# Editing an antibody Fv against a Pam3 plug gp18 domain protein

The target is the cyanophage baseplate Pam3 plug gp18 domain-containing protein from Alcaligenaceae.

Target sequence: MRQIPLSLDPNQSLGVVLGGQNCKIRLAQRSTGLYLDLFVNDAPVVQSVLCRDRVKIVRGEHLGFVGELVFIDRFGRLDPDYSGLTGRFALVYIEAHEL

Starting Fv, numbered sequentially along each chain: VH: EVQLVQSGAEVKKPGASVKVSCKASGYTFTKMPIHWVRQAPGQGLEWIGYIDPGRGTATYARKFQGRVTMTADTSTSTVYMELSSLRSEDTAVYYCARNPVYFSPSFAYWGQGTLVTVSS VL: DVQVTQSPSSLSASVGDRVTITCRSSQSLSEFDILNDLSWYLHKPGKAPQLLIYEASNRASGVPDRFSGSGSGTDFTLTISSLQPEDFATYYCQQNWDDTWTFGQGTKVEIK

The predicted pose of the binder on its target:
Amino acid sequence: MRQIPLSLDPNQSLGVVLGGQNCKIRLAQRSTGLYLDLFVNDAPVVQSVLCRDRVKIVRGEHLGFVGELVFIDRFGRLDPDYSGLTGRFALVYIEAHEL
Amino acid sequence: EVQLVQSGAEVKKPGASVKVSCKASGYTFTKMPIHWVRQAPGQGLEWIGYIDPGRGTATYARKFQGRVTMTADTSTSTVYMELSSLRSEDTAVYYCARNPVYFSPSFAYWGQGTLVTVSS
Amino acid sequence: DVQVTQSPSSLSASVGDRVTITCRSSQSLSEFDILNDLSWYLHKPGKAPQLLIYEASNRASGVPDRFSGSGSGTDFTLTISSLQPEDFATYYCQQNWDDTWTFGQGTKVEIK
């Protein structure tokens, strides 16, 4: 597993290489929770997914992404919010062979 | 090098409150939670709750909800656990504990314990 | 709430014996086939508890290799391959499903 570094910004976008894939991840904090978009080679894979603690974001479907993304609360079992993105709430890439 | 050093033993009467401190060192205080666990004489381990020192927010076990308050002072790297409306069954050794660096919420580091005695 | 139950509640053994303690959860503790929300602790009177095993099977730093953990889902074991005099203690399993940390009732290991 590999942790993806994030910032405390309630709206952020980052580019990252995951399992050899050129990814873009967008995070947006709303009143109902933290939402994630994933793009691979500029093509959308998932959009507006509500992030929950230890719930698979991509779910291994035919969407052109190898592996999985998940948020983990390193302290407890709370769903992530932007105020904890530099420590408590970790965005983790799980390699396909680890699933 | 992680160390958790707790305040000394306390003797209290029923109905009083107790505030136990836990001073942390050897790591970045705001990056890890502090948990509280107790053991009454002849009993097993019992989890009380944890505090997120960086956010100043806490989660309490249902049994203690309404009687426990946890706070953090980042300037002194110290967590406090206050238990109110004390009863004789609150007599116990109280431990602060911290998780390892991994994604496991296990208790790798423990304070030395603080005996709280509640008697009339 | 998730319940964890240890077996046996106590046992007596000799130095050098293989000791096995079991912990059963009312609900699966496995996530992603690699995360198990179960830990094992050793506790002696007058001392703080000591983490032995985390994530069901990983030894904590400084823990001798005679201690091993196994299991997944609802059934977990702690094994001491060759009991030493310093191993007499009470052992606890612990889970942290649903933002609660529940300890088993404990298993007291007495050296004959």

All structures and binding outcomes here are computed rather than measured.

## Trial 1: light-chain D37->S and N96->L

Problem: Predicted gain, loss or no change from light-chain D37->S with N96->L?

Solution: A large loss against the starting baseline. Both original residues hold target R77, D37 by a salt bridge and N96 by a backbone hydrogen bond. The variant has no reliable pose, plausibly because serine cannot balance the arginine's charge, though leucine may contribute.

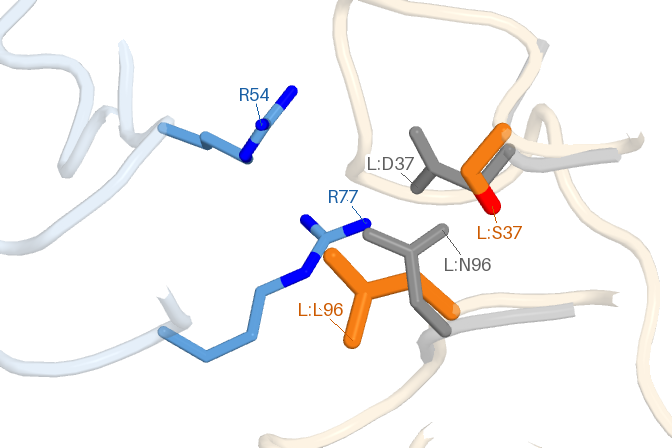
Light-chain D37->S and N96->L overlaid near target R54 and R77, with old side chains gray, new ones orange and target residues blue. Throughout, dashed lines are the polar contacts of just the one model drawn; the text follows the consensus of the predictions, so the two can differ.

## Trial 2: heavy-chain Y50->L and R55->Y

Problem: Pick the word for predicted binding with heavy-chain Y50->L and R55->Y: stronger or weaker?

Solution: Much weaker. Y50 lies against target F75 and G76 and hydrogen-bonds to R88, while heavy-chain R55 bonds with target D81 and S83. Losing both the Y50 hydroxyl and the positive charge may explain why no dependable complex emerges.

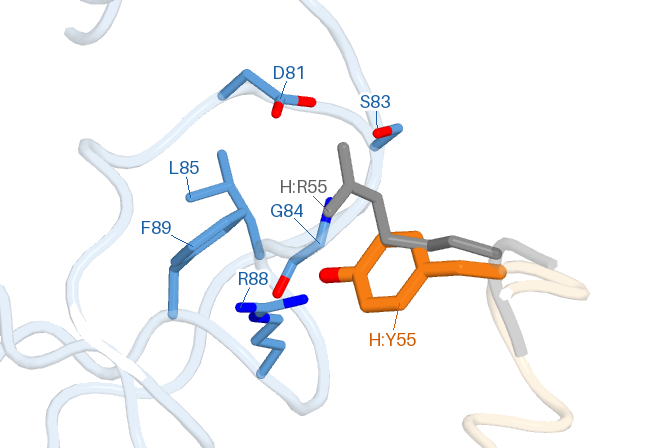
Heavy-chain R55->Y near target D81, S83 and R88.

## Trial 3: light-chain D99->R

Problem: Is predicted binding lower or higher after light-chain D99->R?

Solution: Far lower. D99 rests against target R77. Placing another arginine there probably brings repulsion and crowding, and the binder's placement becomes uncertain.

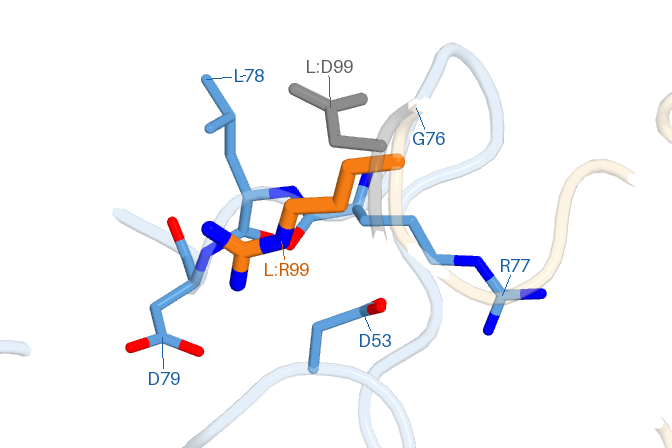
Light-chain D99->R overlaid near target R77 and L78.

## Trial 4: heavy-chain Y50->D and D52->F

Problem: Should I prioritize heavy-chain Y50->D with D52->F when choosing binders to make?

Solution: No; predicted binding falls sharply. Both original residues touch target F75 and hold R88, Y50 by a hydrogen bond and D52 by a salt bridge. Exchanging the places of ring and acid yields no convincing pose, suggesting that their arrangement matters.

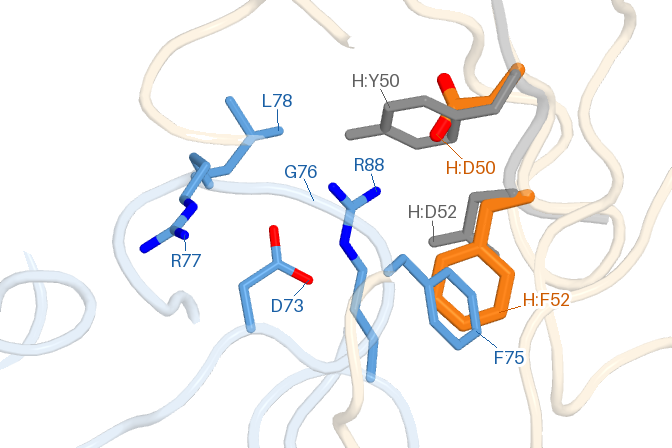
Heavy-chain Y50->D and D52->F overlaid near target F75 and R88.

## Trial 5: heavy-chain K31->N and F103->Y

Problem: Is heavy-chain K31->N with F103->Y likely to strengthen binding?

Solution: No, it is predicted to weaken it. K31 hydrogen-bonds to the target T86 backbone, and F103 nestles among target M1, I72, R74, A90 and V92. Asparagine may be too short, or a hydroxyl unwelcome in that largely nonpolar patch; the uncertain pose leaves both possibilities open.

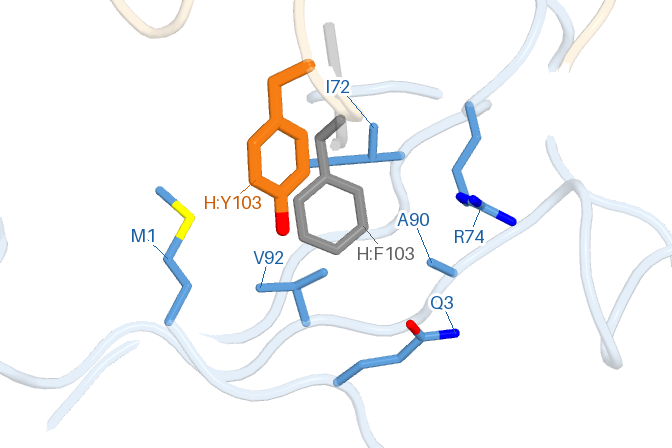
Heavy-chain F103->Y near target M1, I72 and V92.

## Trial 6: heavy-chain R55->D and V101->A

Problem: Predicted gain, loss or no change from heavy-chain R55->D with V101->A?

Solution: A large loss, with no settled pose. Aspartate puts a like charge where R55 pairs with target D81. V101 bonds to target R74 through its backbone, which alanine retains, so charge reversal seems the likelier cause.

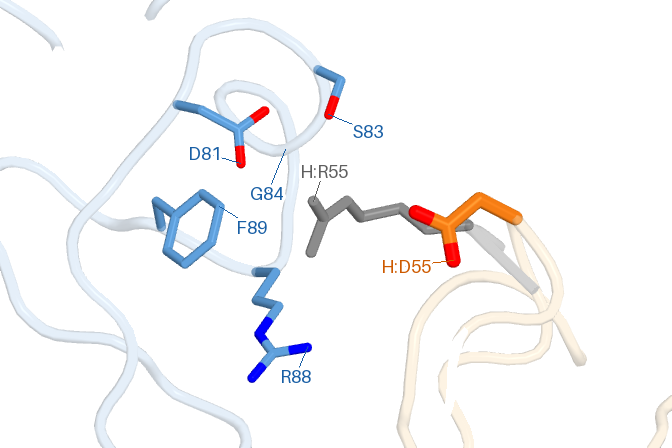
Heavy-chain R55->D overlaid near target D81 and S83.

## Trial 7: light-chain F32->L

Problem: Which word fits the light-chain F32->L variant's predicted binding: stronger or weaker?

Solution: Stronger, and it becomes the baseline. F32 touches target R54, K56, V70 and I94; leucine keeps only R54 and V70. However, light-chain D33 gains a salt bridge to target K56 and light-chain I34 reaches target I94, while light-chain E31 loses its bridge to target R54. The smaller side chain may let the CDR-L1 loop settle more favorably.

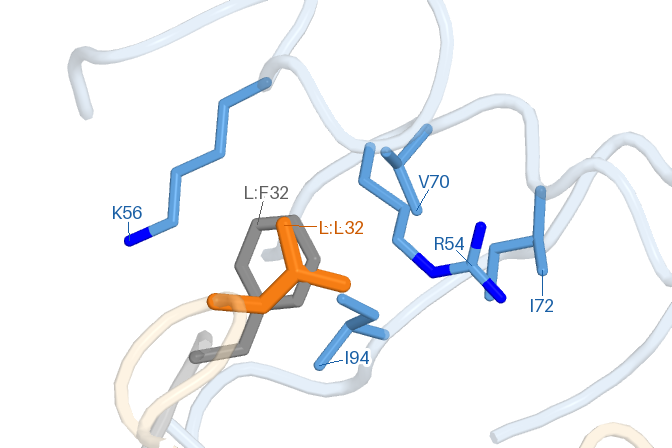
Light-chain F32->L near target R54, K56, V70 and I94.

## Trial 8: heavy-chain N99->Q and F103->R

Problem: Is modelled binding lower or higher after heavy-chain N99->Q and F103->R?

Solution: Much lower, with no trustworthy pose. N99 hydrogen-bonds to the target R74 backbone, and F103 contacts target M1, Q3, R74 and V92. Glutamine may overshoot that bond, while arginine would bring positive charge beside R74 and nonpolar groups.

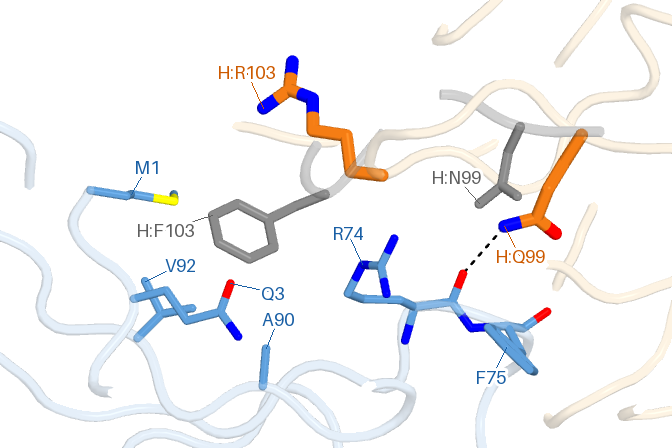
Heavy-chain N99->Q and F103->R near target R74, F75 and V92.

## Trial 9: heavy-chain R55->L and light-chain L32->D

Problem: Should I prioritize heavy-chain R55->L with light-chain L32->D?

Solution: No; expected binding drops steeply, and the pose is unresolved. Leucine cannot reproduce the R55 hydrogen bond to target S83. L32 sits against target R54 and V70, where burying an acid beside valine may cost more than the nearby arginine repays.

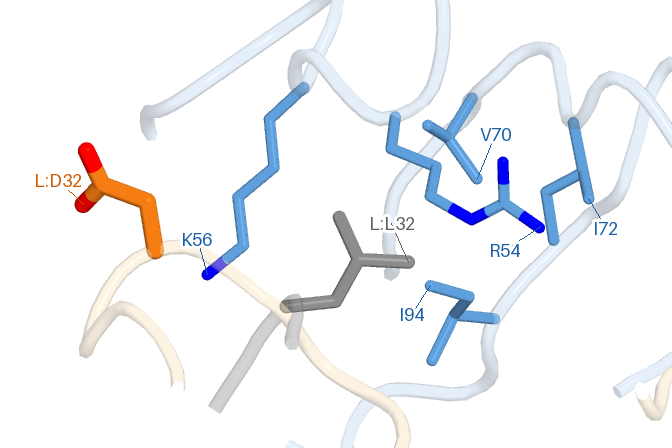
Light-chain L32->D overlaid near target R54 and V70.

## Trial 10: heavy-chain Y50->K and light-chain L32->Y

Problem: Is heavy-chain Y50->K with light-chain L32->Y likely to strengthen binding?

Solution: No, predicted binding is far weaker, without a reliable placement. Lysine removes the ring against target F75 and G76 and may repel R88. Tyrosine restores bulk near target R54 and V70, where leucine already outperforms phenylalanine. Either edit could be responsible.

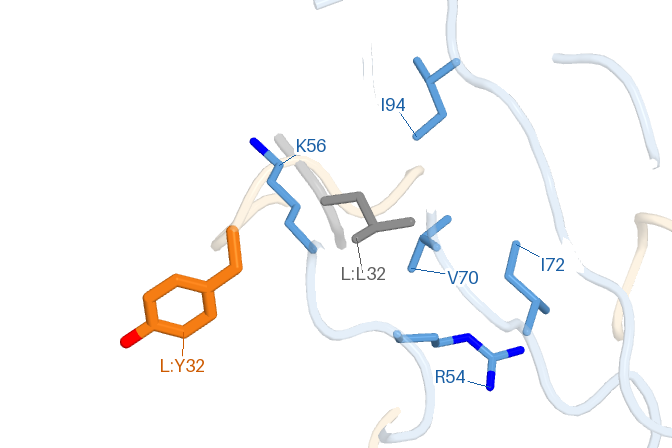
Light-chain L32->Y overlaid near target R54, K56 and V70.

## Trial 11: heavy-chain P33->F

Problem: Predicted gain, loss or no change from heavy-chain P33->F?

Solution: A large loss. The compact proline in CDR-H1 sits against target F75. A phenyl ring probably does not fit there, and no credible complex results.

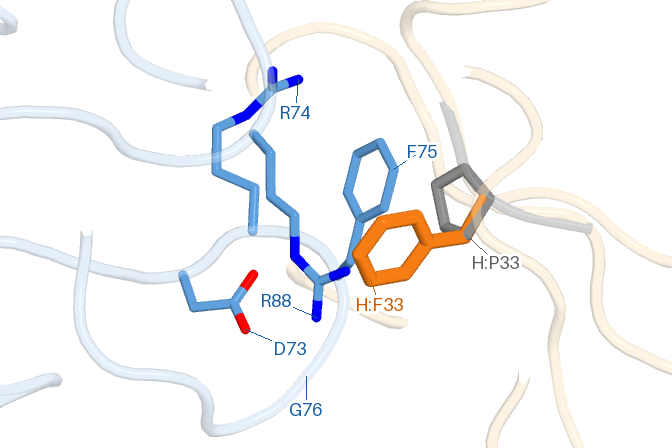
Heavy-chain P33->F overlaid near target F75.

## Trial 12: light-chain L32->Q and W97->H

Problem: Pick the word for predicted binding with light-chain L32->Q and W97->H: stronger or weaker?

Solution: Stronger; both edits join the baseline. Where L32 packs against target R54 and V70, glutamine only grazes R54 and V55. Histidine brushes target R77 without W97's backbone hydrogen bond. These thinner contacts do not explain the gain.

Shifts elsewhere might: heavy-chain N99 bonds to the target F75 backbone, and light-chain I34 and N96 gain packing with target K56 and R77, respectively. Some contacts disappear, including the salt bridge from light-chain D33 to target K56.

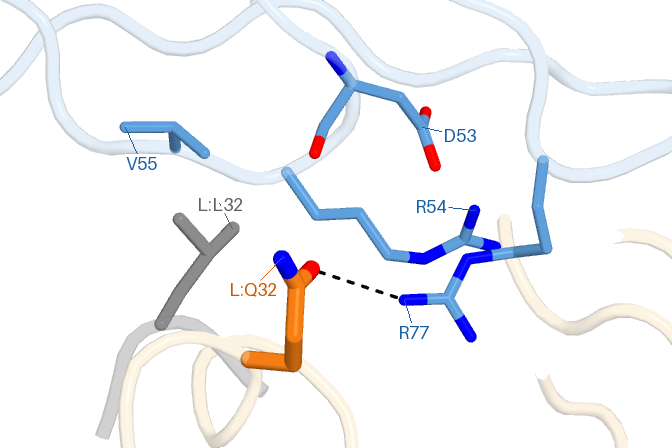
Light-chain L32->Q near target R54 and V55, with the old binder overlaid on the new pose.

## Trial 13: heavy-chain R55->H and Y102->D

Problem: Is computed binding lower or higher after heavy-chain R55->H and Y102->D?

Solution: Far lower. R55 engages target D81, S83 and F89, and Y102 skims target R74; neither replacement keeps a consistent contact. Heavy-chain N99 and P100 also lose contacts with target F75 and R74, respectively. Shorter, mostly neutral histidine probably substitutes poorly for arginine, though its effect is not isolated.

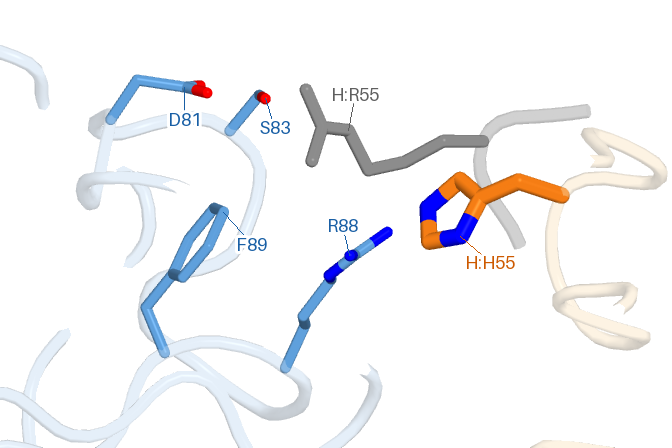
Heavy-chain R55->H near target D81, S83 and F89.

## Trial 14: heavy-chain Y50->N

Problem: Should I prioritize making heavy-chain Y50->N?

Solution: No; predicted binding falls greatly. In this baseline, Y50 both leans on target R88 and hydrogen-bonds to it. Asparagine is polar but probably lacks the reach and surface, and the pose becomes doubtful.

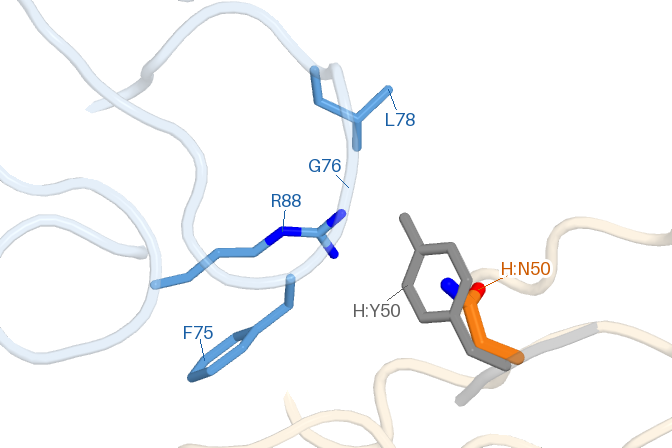
Heavy-chain Y50->N near target F75 and R88.

## Trial 15: heavy-chain K31->E and F103->D

Problem: Is heavy-chain K31->E with F103->D likely to strengthen binding?

Solution: No, it is expected to weaken it greatly, leaving no clear pose. Glutamate's side chain cannot donate a hydrogen bond to the target T86 backbone as lysine's can. Aspartate likely forfeits the ring's packing against target M1, I72, R74 and V92.

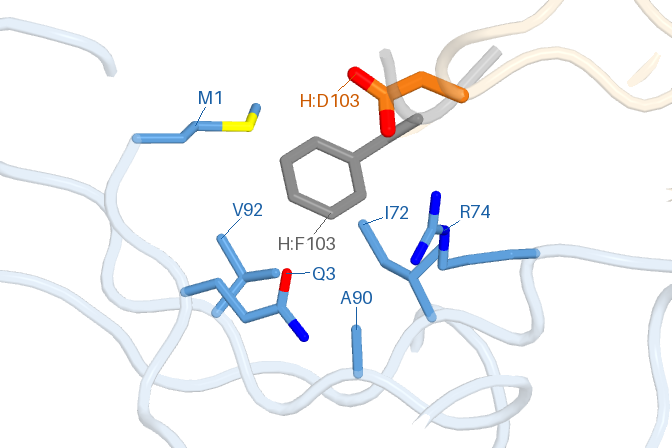
Heavy-chain F103->D near target I72, R74 and V92.

## Trial 16: heavy-chain P33->G and light-chain L35->F

Problem: Predicted gain, loss or no change from heavy-chain P33->G with light-chain L35->F?

Solution: A large gain; both edits enter the baseline. L35 only skims target M1, R54 and I72, whereas phenylalanine packs against R54, V70 and I72. Glycine gives up most of proline's contact with target F75, but heavy-chain H35 now bonds to that residue's backbone, and heavy-chain Y50 meets target F75 and G76. Light-chain N96 loses its packing with target R77.

Plausibly one edit fills a gap while the other makes room, but neither is tested alone.

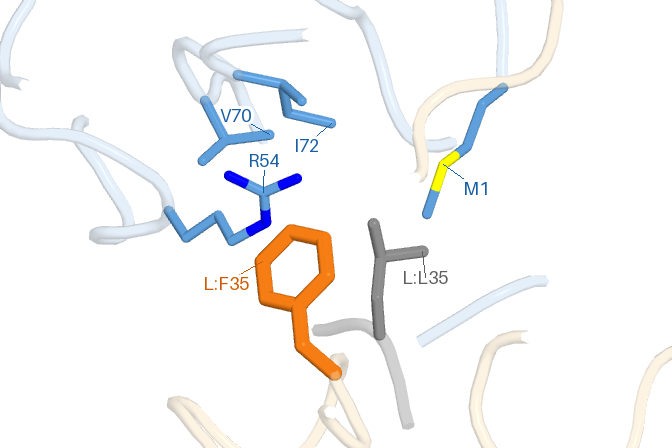
Light-chain L35->F near target R54, V70 and I72.

## Trial 17: heavy-chain G33->Q and light-chain D99->T

Problem: Which word fits predicted binding with heavy-chain G33->Q and light-chain D99->T: stronger or weaker?

Solution: Much weaker, with an uncertain pose. Glutamine may crowd target F75, which glycine just grazes. D99 bonds to the target R77 backbone and touches R77 and L78; threonine removes its charge and may disturb that fit.

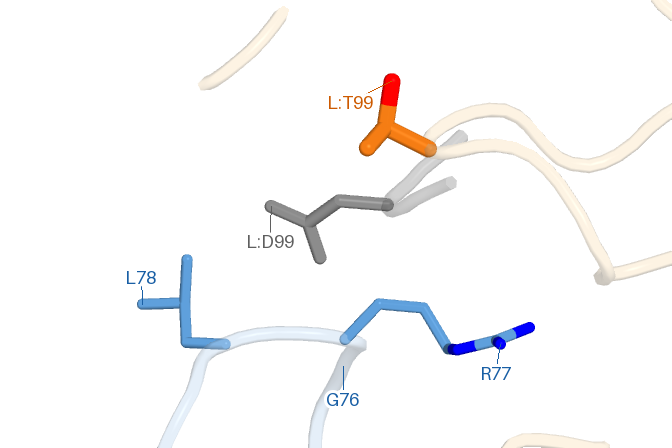
Light-chain D99->T near target R77 and L78.

## What this target wants from a binder

The best design, from trial 16, carries heavy-chain P33->G and light-chain F32->Q, L35->F and W97->H. It is predicted to bind far better than the start.

Final sequence: VH: EVQLVQSGAEVKKPGASVKVSCKASGYTFTKMGIHWVRQAPGQGLEWIGYIDPGRGTATYARKFQGRVTMTADTSTSTVYMELSSLRSEDTAVYYCARNPVYFSPSFAYWGQGTLVTVSS VL: DVQVTQSPSSLSASVGDRVTITCRSSQSLSEQDIFNDLSWYLHKPGKAPQLLIYEASNRASGVPDRFSGSGSGTDFTLTISSLQPEDFATYYCQQNHDDTWTFGQGTKVEIK

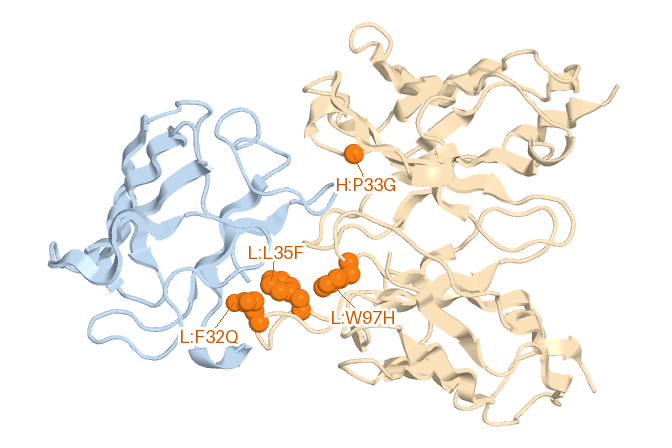
The final complex, with the target pale blue, the binder pale orange and side chains that differ from the start as orange spheres.

On the heavy chain, the predictions favor aromatic Y50 and acidic D52 around target F75 and R88, a long, positive R55 toward target D81 and S83, and nonpolar F103 against target M1, I72 and V92. Heavy-chain position 33 appears best kept small.

On the light chain, they favor acidic E31, D37 and D99 around target R77, and aromatic F35 against target R54, V70 and I72. Glutamine suits light-chain position 32, where it hydrogen-bonds with target K56 in the final model.

The predictions argue most directly against bulk at heavy-chain 33, a short polar replacement for heavy-chain Y50 and positive charge at light-chain 99. Charge at heavy-chain 103 and loss of heavy-chain R55 also look unfavorable, though that evidence comes only from paired edits.